# Substitutions in an antibody Fv against docking protein 1

The target is docking protein 1: PLGSQFWVTVQRTEAAERCGLHGSYVLRVEAERLTLLTVGAQSQILEPLLSWPYTLLRRYGRDKVMFSFEAGRRCPSGPGTFTFQTAQGNDIFQAVETAIHRQKAQG

The starting Fv, with each chain numbered sequentially: VH: QVQLVQSGAEVKKPGASVKVSCKASGYTFTDYPIHWVRQAPGQGLEWMGEIYPDNGQTNYNEKFNTRVTMTRDTSTSTVYMELSSLRSEDTAVYYCVLVYDGDEDNNTDYWGQGTTVTVSS VL: DIQLTQSPSFLSASVGDRVTITCSASTSIIPLEWYQQKPGKAPKLLIYTASKLVSGVPSRFSGSGSGTEFTLTISSLQPEDFATYYCHQYSNYTATFGQGTKLEIK

All structures and binding effects described here are computed predictions, and none has been measured.

## Light His88Gln

Would light His88Gln be a gain or a loss for binding? A predicted gain, so this candidate becomes the parent sequence on which the next is built.

The CDR-L3 histidine only grazes target Arg74, and glutamine makes no lasting contact, so the benefit is probably indirect. The binder shifts, bringing heavy Asp31 and Tyr32 to target Arg58 and heavy Pro33 to target Leu56, while heavy Asn55 and Gly102 lose hydrogen bonds.

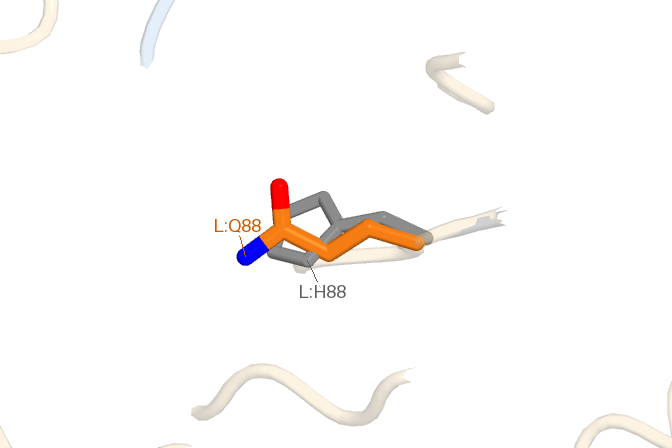
Light His88Gln, with the old binder laid onto the new pose, shows the old side chain in gray and the new in orange; target residues, blue in close-ups, are too distant to appear. Each close-up shows one of several predicted models, with close polar atoms joined by dashes; the text counts only contacts that most of the models share.

## Light Ser91Tyr

What happens when the binder carries light Ser91Tyr? Predicted binding deteriorates sharply, and serine stays.

This CDR-L3 serine lightly touches target Pro76. With tyrosine, the binder cannot be placed reliably on the target. A plausible reading is that the large ring has no room here.

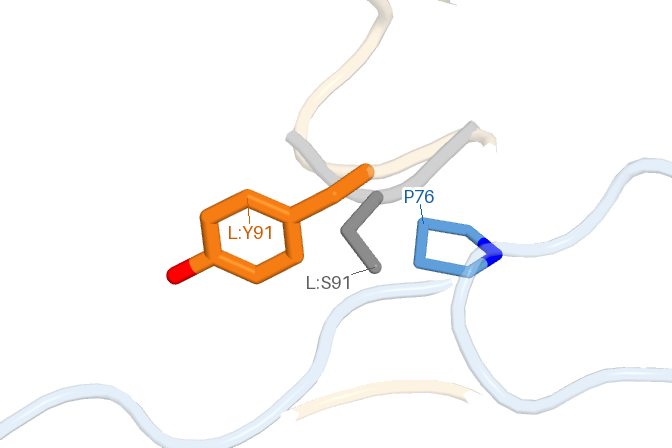
Light Ser91Tyr is overlaid on the parent's pose beside target Pro76.

## Heavy Tyr32Gly and Asp101Thr, light Tyr48Leu

Does a candidate with heavy Tyr32Gly, heavy Asp101Thr and light Tyr48Leu bind less or more avidly than the parent sequence? Far less avidly, by prediction, and it is dropped.

In the parent, heavy Tyr32 rests on target Arg58. Heavy Asp101 forms a salt bridge with that arginine and a hydrogen bond to the backbone of target Arg73, against which light Tyr48 lies. The candidate gives up both rings and the negative charge and has no dependable pose, but the blame cannot be divided among them.

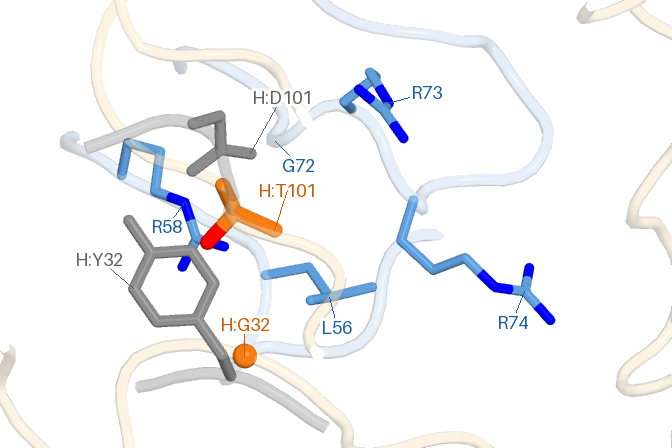
Heavy Asp101Thr and Tyr32Gly are overlaid on the parent's pose near target Arg58, Gly72 and Arg73.

## Heavy Tyr52Trp

Is heavy Tyr52Trp a gain or a loss? A large predicted loss, so tyrosine is kept.

Either ring at this CDR-H2 position lies against target Thr55 and Leu56. The differences are elsewhere: heavy Asp54 loses its hydrogen bond to target Thr55, and heavy Asp31 and Tyr32 let go of target Arg58. The bulkier indole may displace the surrounding loops.

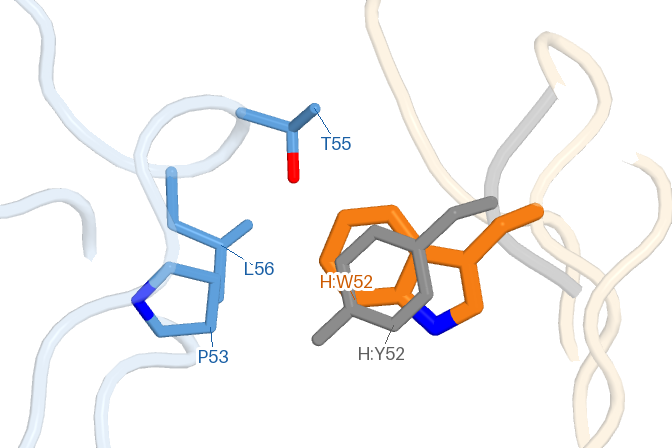
Heavy Tyr52Trp is shown with target Pro53, Thr55 and Leu56.

## Heavy Tyr100Ile, light Ala95Gly

How does binding respond to heavy Tyr100Ile with light Ala95Gly? It is expected to fall steeply, and neither is retained.

The original residues only brush target Arg73 and Arg74, respectively. The isoleucine gains a backbone hydrogen bond to target Arg73, and the new glycine has no stable contact. Meanwhile heavy Asp31, Tyr32 and Asp54 lose the same contacts as in the previous candidate. The replaced residues may help shape their CDR3 loops despite touching so little of the target.

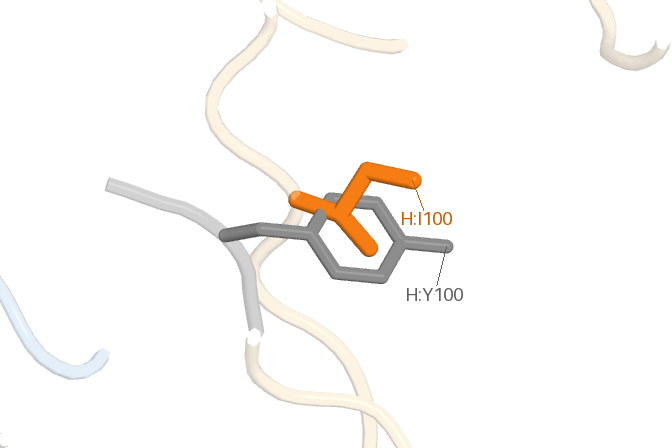
Heavy Tyr100Ile is shown with no target residue near enough to draw.

## Heavy Pro33Phe and Gly102Glu, light Tyr90Trp

Would you expect weaker or stronger binding from heavy Pro33Phe, heavy Gly102Glu and light Tyr90Trp? The prediction is stronger, and all three enter the parent sequence.

In CDR-H1, phenylalanine covers target Thr55 as well as the Leu56 that proline touched. In CDR-H3, glutamate makes a salt bridge and a backbone hydrogen bond with target Arg59, where glycine had no steady partner. In CDR-L3, tryptophan offers target Arg74 a broader ring, a surface that generally suits arginine.

The pose also moves, pairing heavy Asp54 with target Lys104 and heavy Glu104 with target Arg58, which heavy Asp31 and Tyr32 release. No single substitution can claim the improvement.

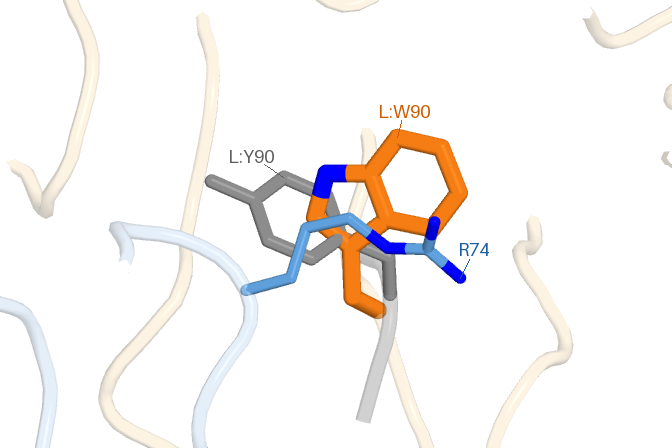
Light Tyr90Trp is shown beside target Arg74, with the old binder laid onto the new pose.

## Heavy Tyr52Asp, light Tyr93Phe

Would heavy Tyr52Asp with light Tyr93Phe help or hurt binding? The pair is predicted to hurt greatly, and both tyrosines remain.

The short aspartate hardly reaches target Thr55, on which heavy Tyr52 rested. Light Phe93 still meets target Pro53 and Leu56 and adds Pro76, but lacks the hydroxyl that bonded to Thr55. Both changes loosen the hold on that threonine, which may explain the result.

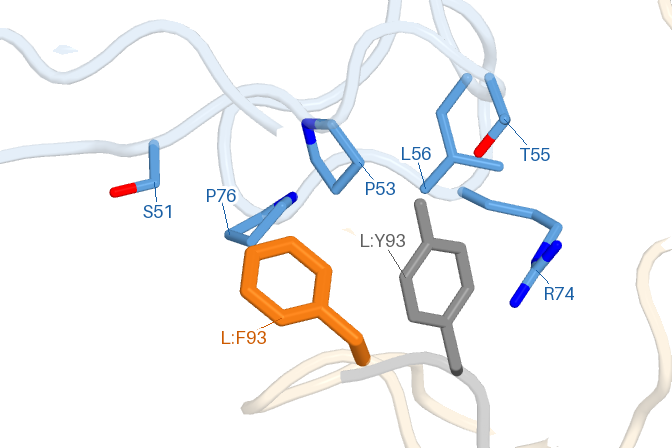
Light Tyr93Phe is shown with target Pro53, Thr55, Leu56 and Pro76.

## Light Gln88His

What happens if light Gln88His restores the original histidine? Predicted binding stays about level, and the parent sequence keeps glutamine.

Neither residue holds a contact with the target. Heavy Val99 settles against target Arg74, while heavy Asn107 and light Tyr93 lose hydrogen bonds. Glutamine's earlier advantage seems to depend on the surrounding sequence or pose.

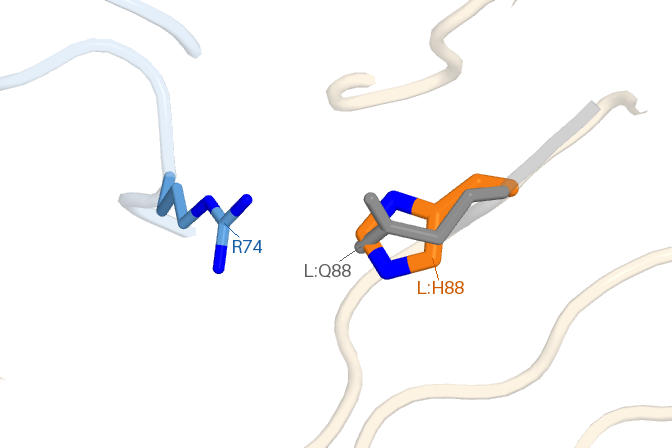
Light Gln88His is shown with target Arg74.

## Heavy Asn107Gln, light Trp90Tyr and Tyr93Trp

Is a candidate with heavy Asn107Gln, light Trp90Tyr and light Tyr93Trp less or more avid than the parent sequence? Much less avid in the prediction, and it is set aside.

Glutamine preserves asparagine's hydrogen bond to target Arg73. Light Tyr90 stays against target Arg74 and even adds a hydrogen bond, although light Pro31 loses its contact there. Light Trp93 still covers target Pro53 and Leu56 but no longer bonds to Thr55. These modest differences do not readily explain so large a drop.

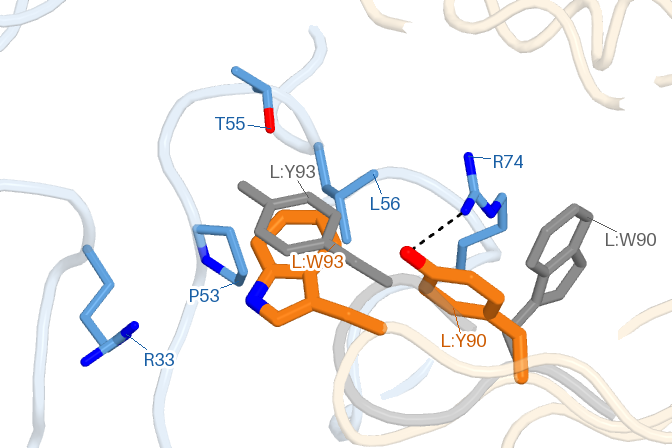
Light Tyr93Trp and Trp90Tyr are shown with target Pro53, Thr55, Leu56 and Arg74.

## Heavy Asn107Gln, light Pro31Ala

Is heavy Asn107Gln with light Pro31Ala a gain or a loss? A computed gain, and both are carried forward.

The longer glutamine lies against target Arg73 while keeping the hydrogen bond. In CDR-L1, alanine trades proline's contact with target Arg74 for a faint touch on Pro76 and Gly78. Heavy His35 and Val99 now meet target Arg74 and light Ile30 reaches target Arg18, though heavy Glu104 loses its salt bridge. The pair may let the loops settle more snugly, but neither substitution is tested alone.

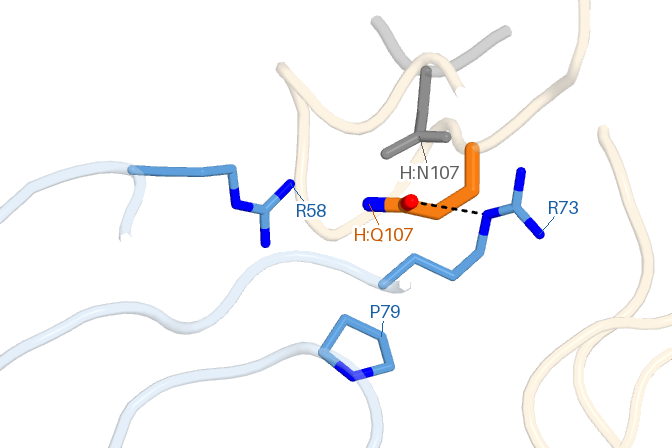
Heavy Asn107Gln is shown with target Arg58, Arg73 and Pro79.

## Heavy Glu50Asn, Tyr100Thr and Thr108Ala

What becomes of binding with heavy Glu50Asn, Tyr100Thr and Thr108Ala? It is predicted to deteriorate severely, leaving the parent sequence unchanged.

Beforehand, heavy Glu50 forms a salt bridge with target Arg74, heavy Thr108 bonds through its backbone to target Arg73, and heavy Tyr100 has no regular partner. Afterward, no trustworthy pose emerges. Removing the charge opposite target Arg74 is one suspect, and altering the shape of CDR-H3 is another.

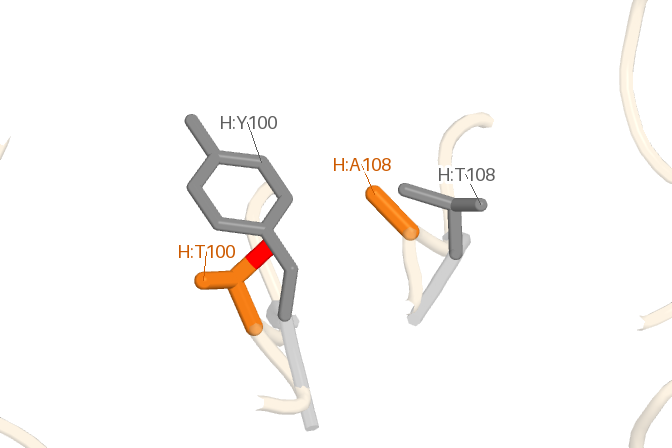
Heavy Thr108Ala and Tyr100Thr are overlaid on the parent's pose, with no target residue close enough to draw.

## Light Ala31Phe

Can you tell whether light Ala31Phe binds less or more avidly than the parent sequence? Far less avidly, as modelled, so alanine stays.

Alanine just reaches target Pro76 and Gly78, whereas phenylalanine leaves the binder without a convincing placement. Since both proline and alanine are accommodated here, the space beside this target loop probably admits only a compact residue.

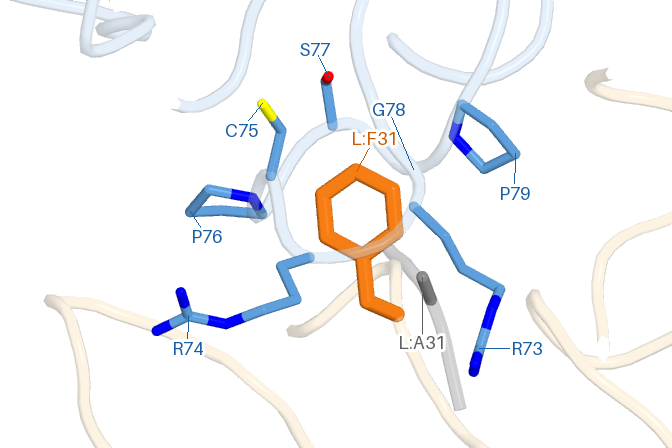
Light Ala31Phe is overlaid on the parent's pose beside the target stretch from Arg73 to Pro79.

## Heavy Val99Asp and Asp103Tyr, light Ser51Asp

Would heavy Val99Asp, heavy Asp103Tyr and light Ser51Asp amount to a gain or a loss? A predicted loss, and none is adopted.

Heavy Asp99 exchanges valine's packing against target Arg74 for a salt bridge to target Arg73. However, heavy Asp109 loses its own bridge to that arginine, and heavy His35 leaves target Arg74, so the new charge appears merely to replace an existing partner. Heavy Tyr103 gains a contact with target Arg59, while light position 51 has no steady contact before or after.

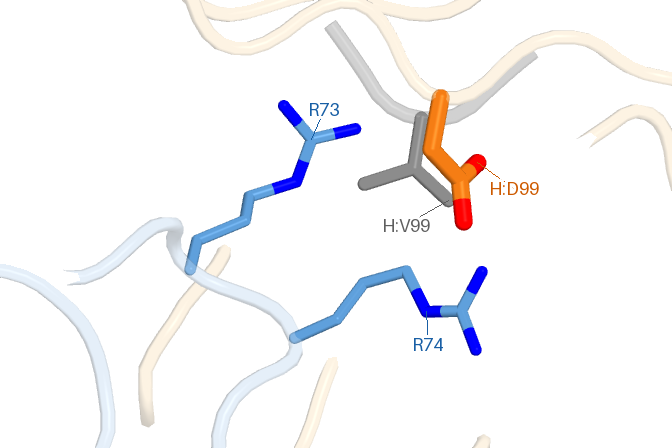
Heavy Val99Asp is shown with target Arg73 and Arg74.

## Light Ile30Ala and Glu33Ala

What happens when the binder carries light Ile30Ala and Glu33Ala? Computed binding weakens greatly, and both are discarded.

In CDR-L1, the isoleucine nestles against target Arg18, Cys19 and Ser77, and the glutamate pairs with target Arg73. Alanines supply neither that bulk nor that charge, and no reliable pose is found. Either loss, or both, could be responsible.

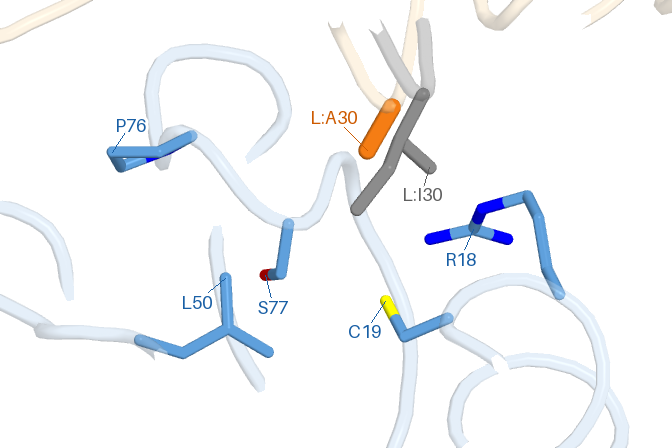
Light Ile30Ala is overlaid on the parent's pose near target Arg18, Cys19 and Ser77.

## Heavy Phe33Leu and Tyr52Asn, light Tyr93Asp

Do heavy Phe33Leu, heavy Tyr52Asn and light Tyr93Asp make the binder less or more avid? Less avid, by prediction, so the parent sequence stands.

Leucine keeps target Leu56 but loses Thr55, which the asparagine scarcely reaches. Light Asp93 retains the backbone hydrogen bond to target Arg74 but gives up tyrosine's bond to target Ser51 and its cover of Pro53, Leu56 and Pro76. This largely nonpolar patch seems to prefer aromatic rings.

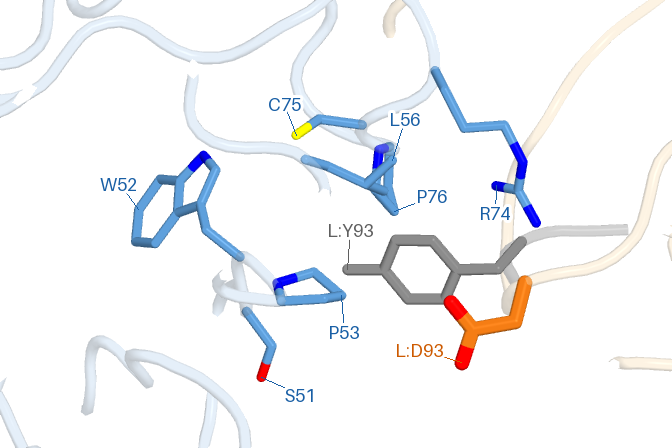
Light Tyr93Asp is shown with target Ser51, Pro53, Leu56, Arg74 and Pro76.

## Heavy Val99Asp and Asp103Tyr

Are heavy Val99Asp and Asp103Tyr a gain or a loss without light Ser51Asp? A predicted loss, and the pair is not kept.

This time aspartate only skims target Arg73 and Arg74, and heavy position 103 has no steady partner either way. Valine's packing disappears again, along with the heavy His35 contact and the heavy Asp109 salt bridge. The light substitution is therefore unnecessary for a loss. The contacts point toward Val99Asp, though it is not isolated.

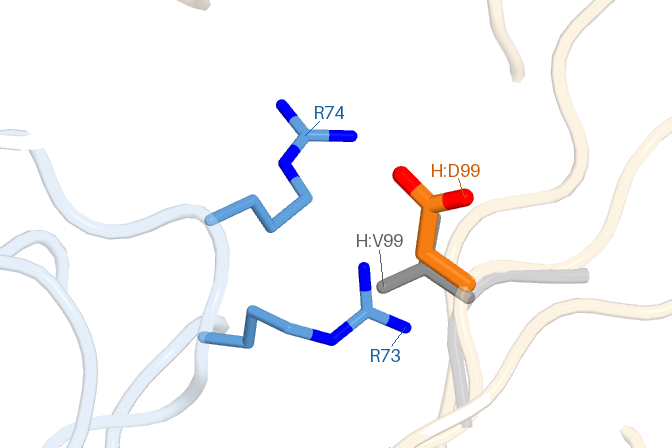
Heavy Val99Asp is drawn beside target Arg73 and Arg74.

## Heavy Glu104Val

How does binding fare with heavy Glu104Val? It is expected to stay about level, and glutamate remains.

This CDR-H3 glutamate touches target Gly80 and sits near the similarly charged target Glu70. Valine removes that possible repulsion but makes only glancing contacts, while heavy Tyr32 regains target Arg58. The effects may cancel, or the position may matter little.

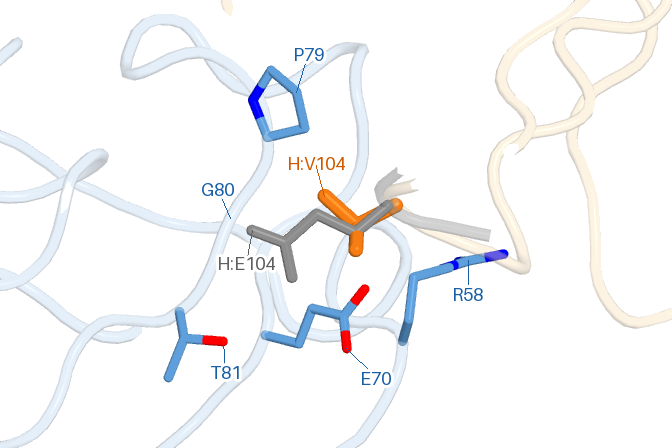
Heavy Glu104Val is shown with target Arg58, Glu70, Pro79 and Gly80.

## Heavy Phe33Tyr, light Ile30Leu and Asn92His

Would you say heavy Phe33Tyr, light Ile30Leu and light Asn92His give less or more avid binding? Less avid, according to the prediction, and the parent sequence is retained.

Tyrosine adds a hydrogen bond to target Thr55, and leucine swaps target Arg18 for Leu50. Histidine, replacing an asparagine that grazed target Pro76, lies against target Ser51 and Pro76 and makes a backbone hydrogen bond to Arg74. Yet heavy Val99 loses target Arg74, and heavy Thr108 loses its bond to target Arg73. Those losses may outweigh the additions.

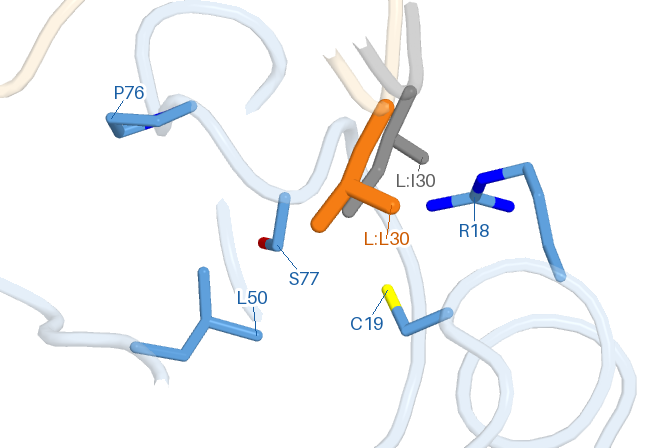
Light Ile30Leu is shown with target Arg18, Cys19, Leu50 and Ser77.

## What the target asks of a binder

The best design overall carries heavy Pro33Phe, Gly102Glu and Asn107Gln with light Pro31Ala, His88Gln and Tyr90Trp. It is predicted to bind far better than the start, and its interface is modelled with confidence.

Its sequence is: VH: QVQLVQSGAEVKKPGASVKVSCKASGYTFTDYFIHWVRQAPGQGLEWMGEIYPDNGQTNYNEKFNTRVTMTRDTSTSTVYMELSSLRSEDTAVYYCVLVYDEDEDNQTDYWGQGTTVTVSS VL: DIQLTQSPSFLSASVGDRVTITCSASTSIIALEWYQQKPGKAPKLLIYTASKLVSGVPSRFSGSGSGTEFTLTISSLQPEDFATYYCQQWSNYTATFGQGTKLEIK

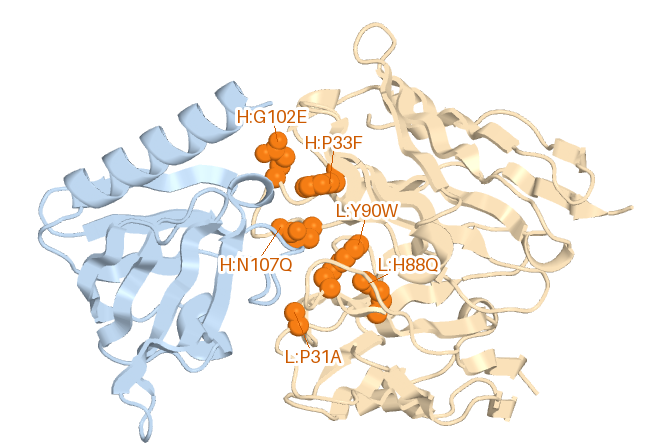
The whole final complex shows the target in pale blue and the binder in pale orange, with side chains that differ from the start as orange spheres.

The predictions favor surrounding target Arg73 and Arg74 with acidic partners and close packing. Target Arg73 takes salt bridges from heavy Asp109 and light Glu33, hydrogen bonds from heavy Asp101, Gln107 and the Thr108 backbone, and the ring of light Tyr48. Target Arg74 pairs with heavy Glu50 and lies against heavy His35, heavy Val99 and light Trp90.

Over target Pro53, Thr55 and Leu56, they favor single aromatic rings: heavy Phe33, heavy Tyr52 and light Tyr93. Hydrophobic light Ile30 covers target Arg18, Cys19 and Ser77, with a compact residue next to it at light position 31. Heavy Asp54 and light Lys52 add salt bridges to target Lys104 and Glu14, although neither is tested by substitution.

The predictions disfavor large rings at light positions 31 and 91 and tryptophan at heavy position 52, each tested alone. Combined substitutions also argue against removing the acids around the two target arginines, stripping away the aromatic rings, or putting an acid at heavy position 99, even where new contacts appear in return.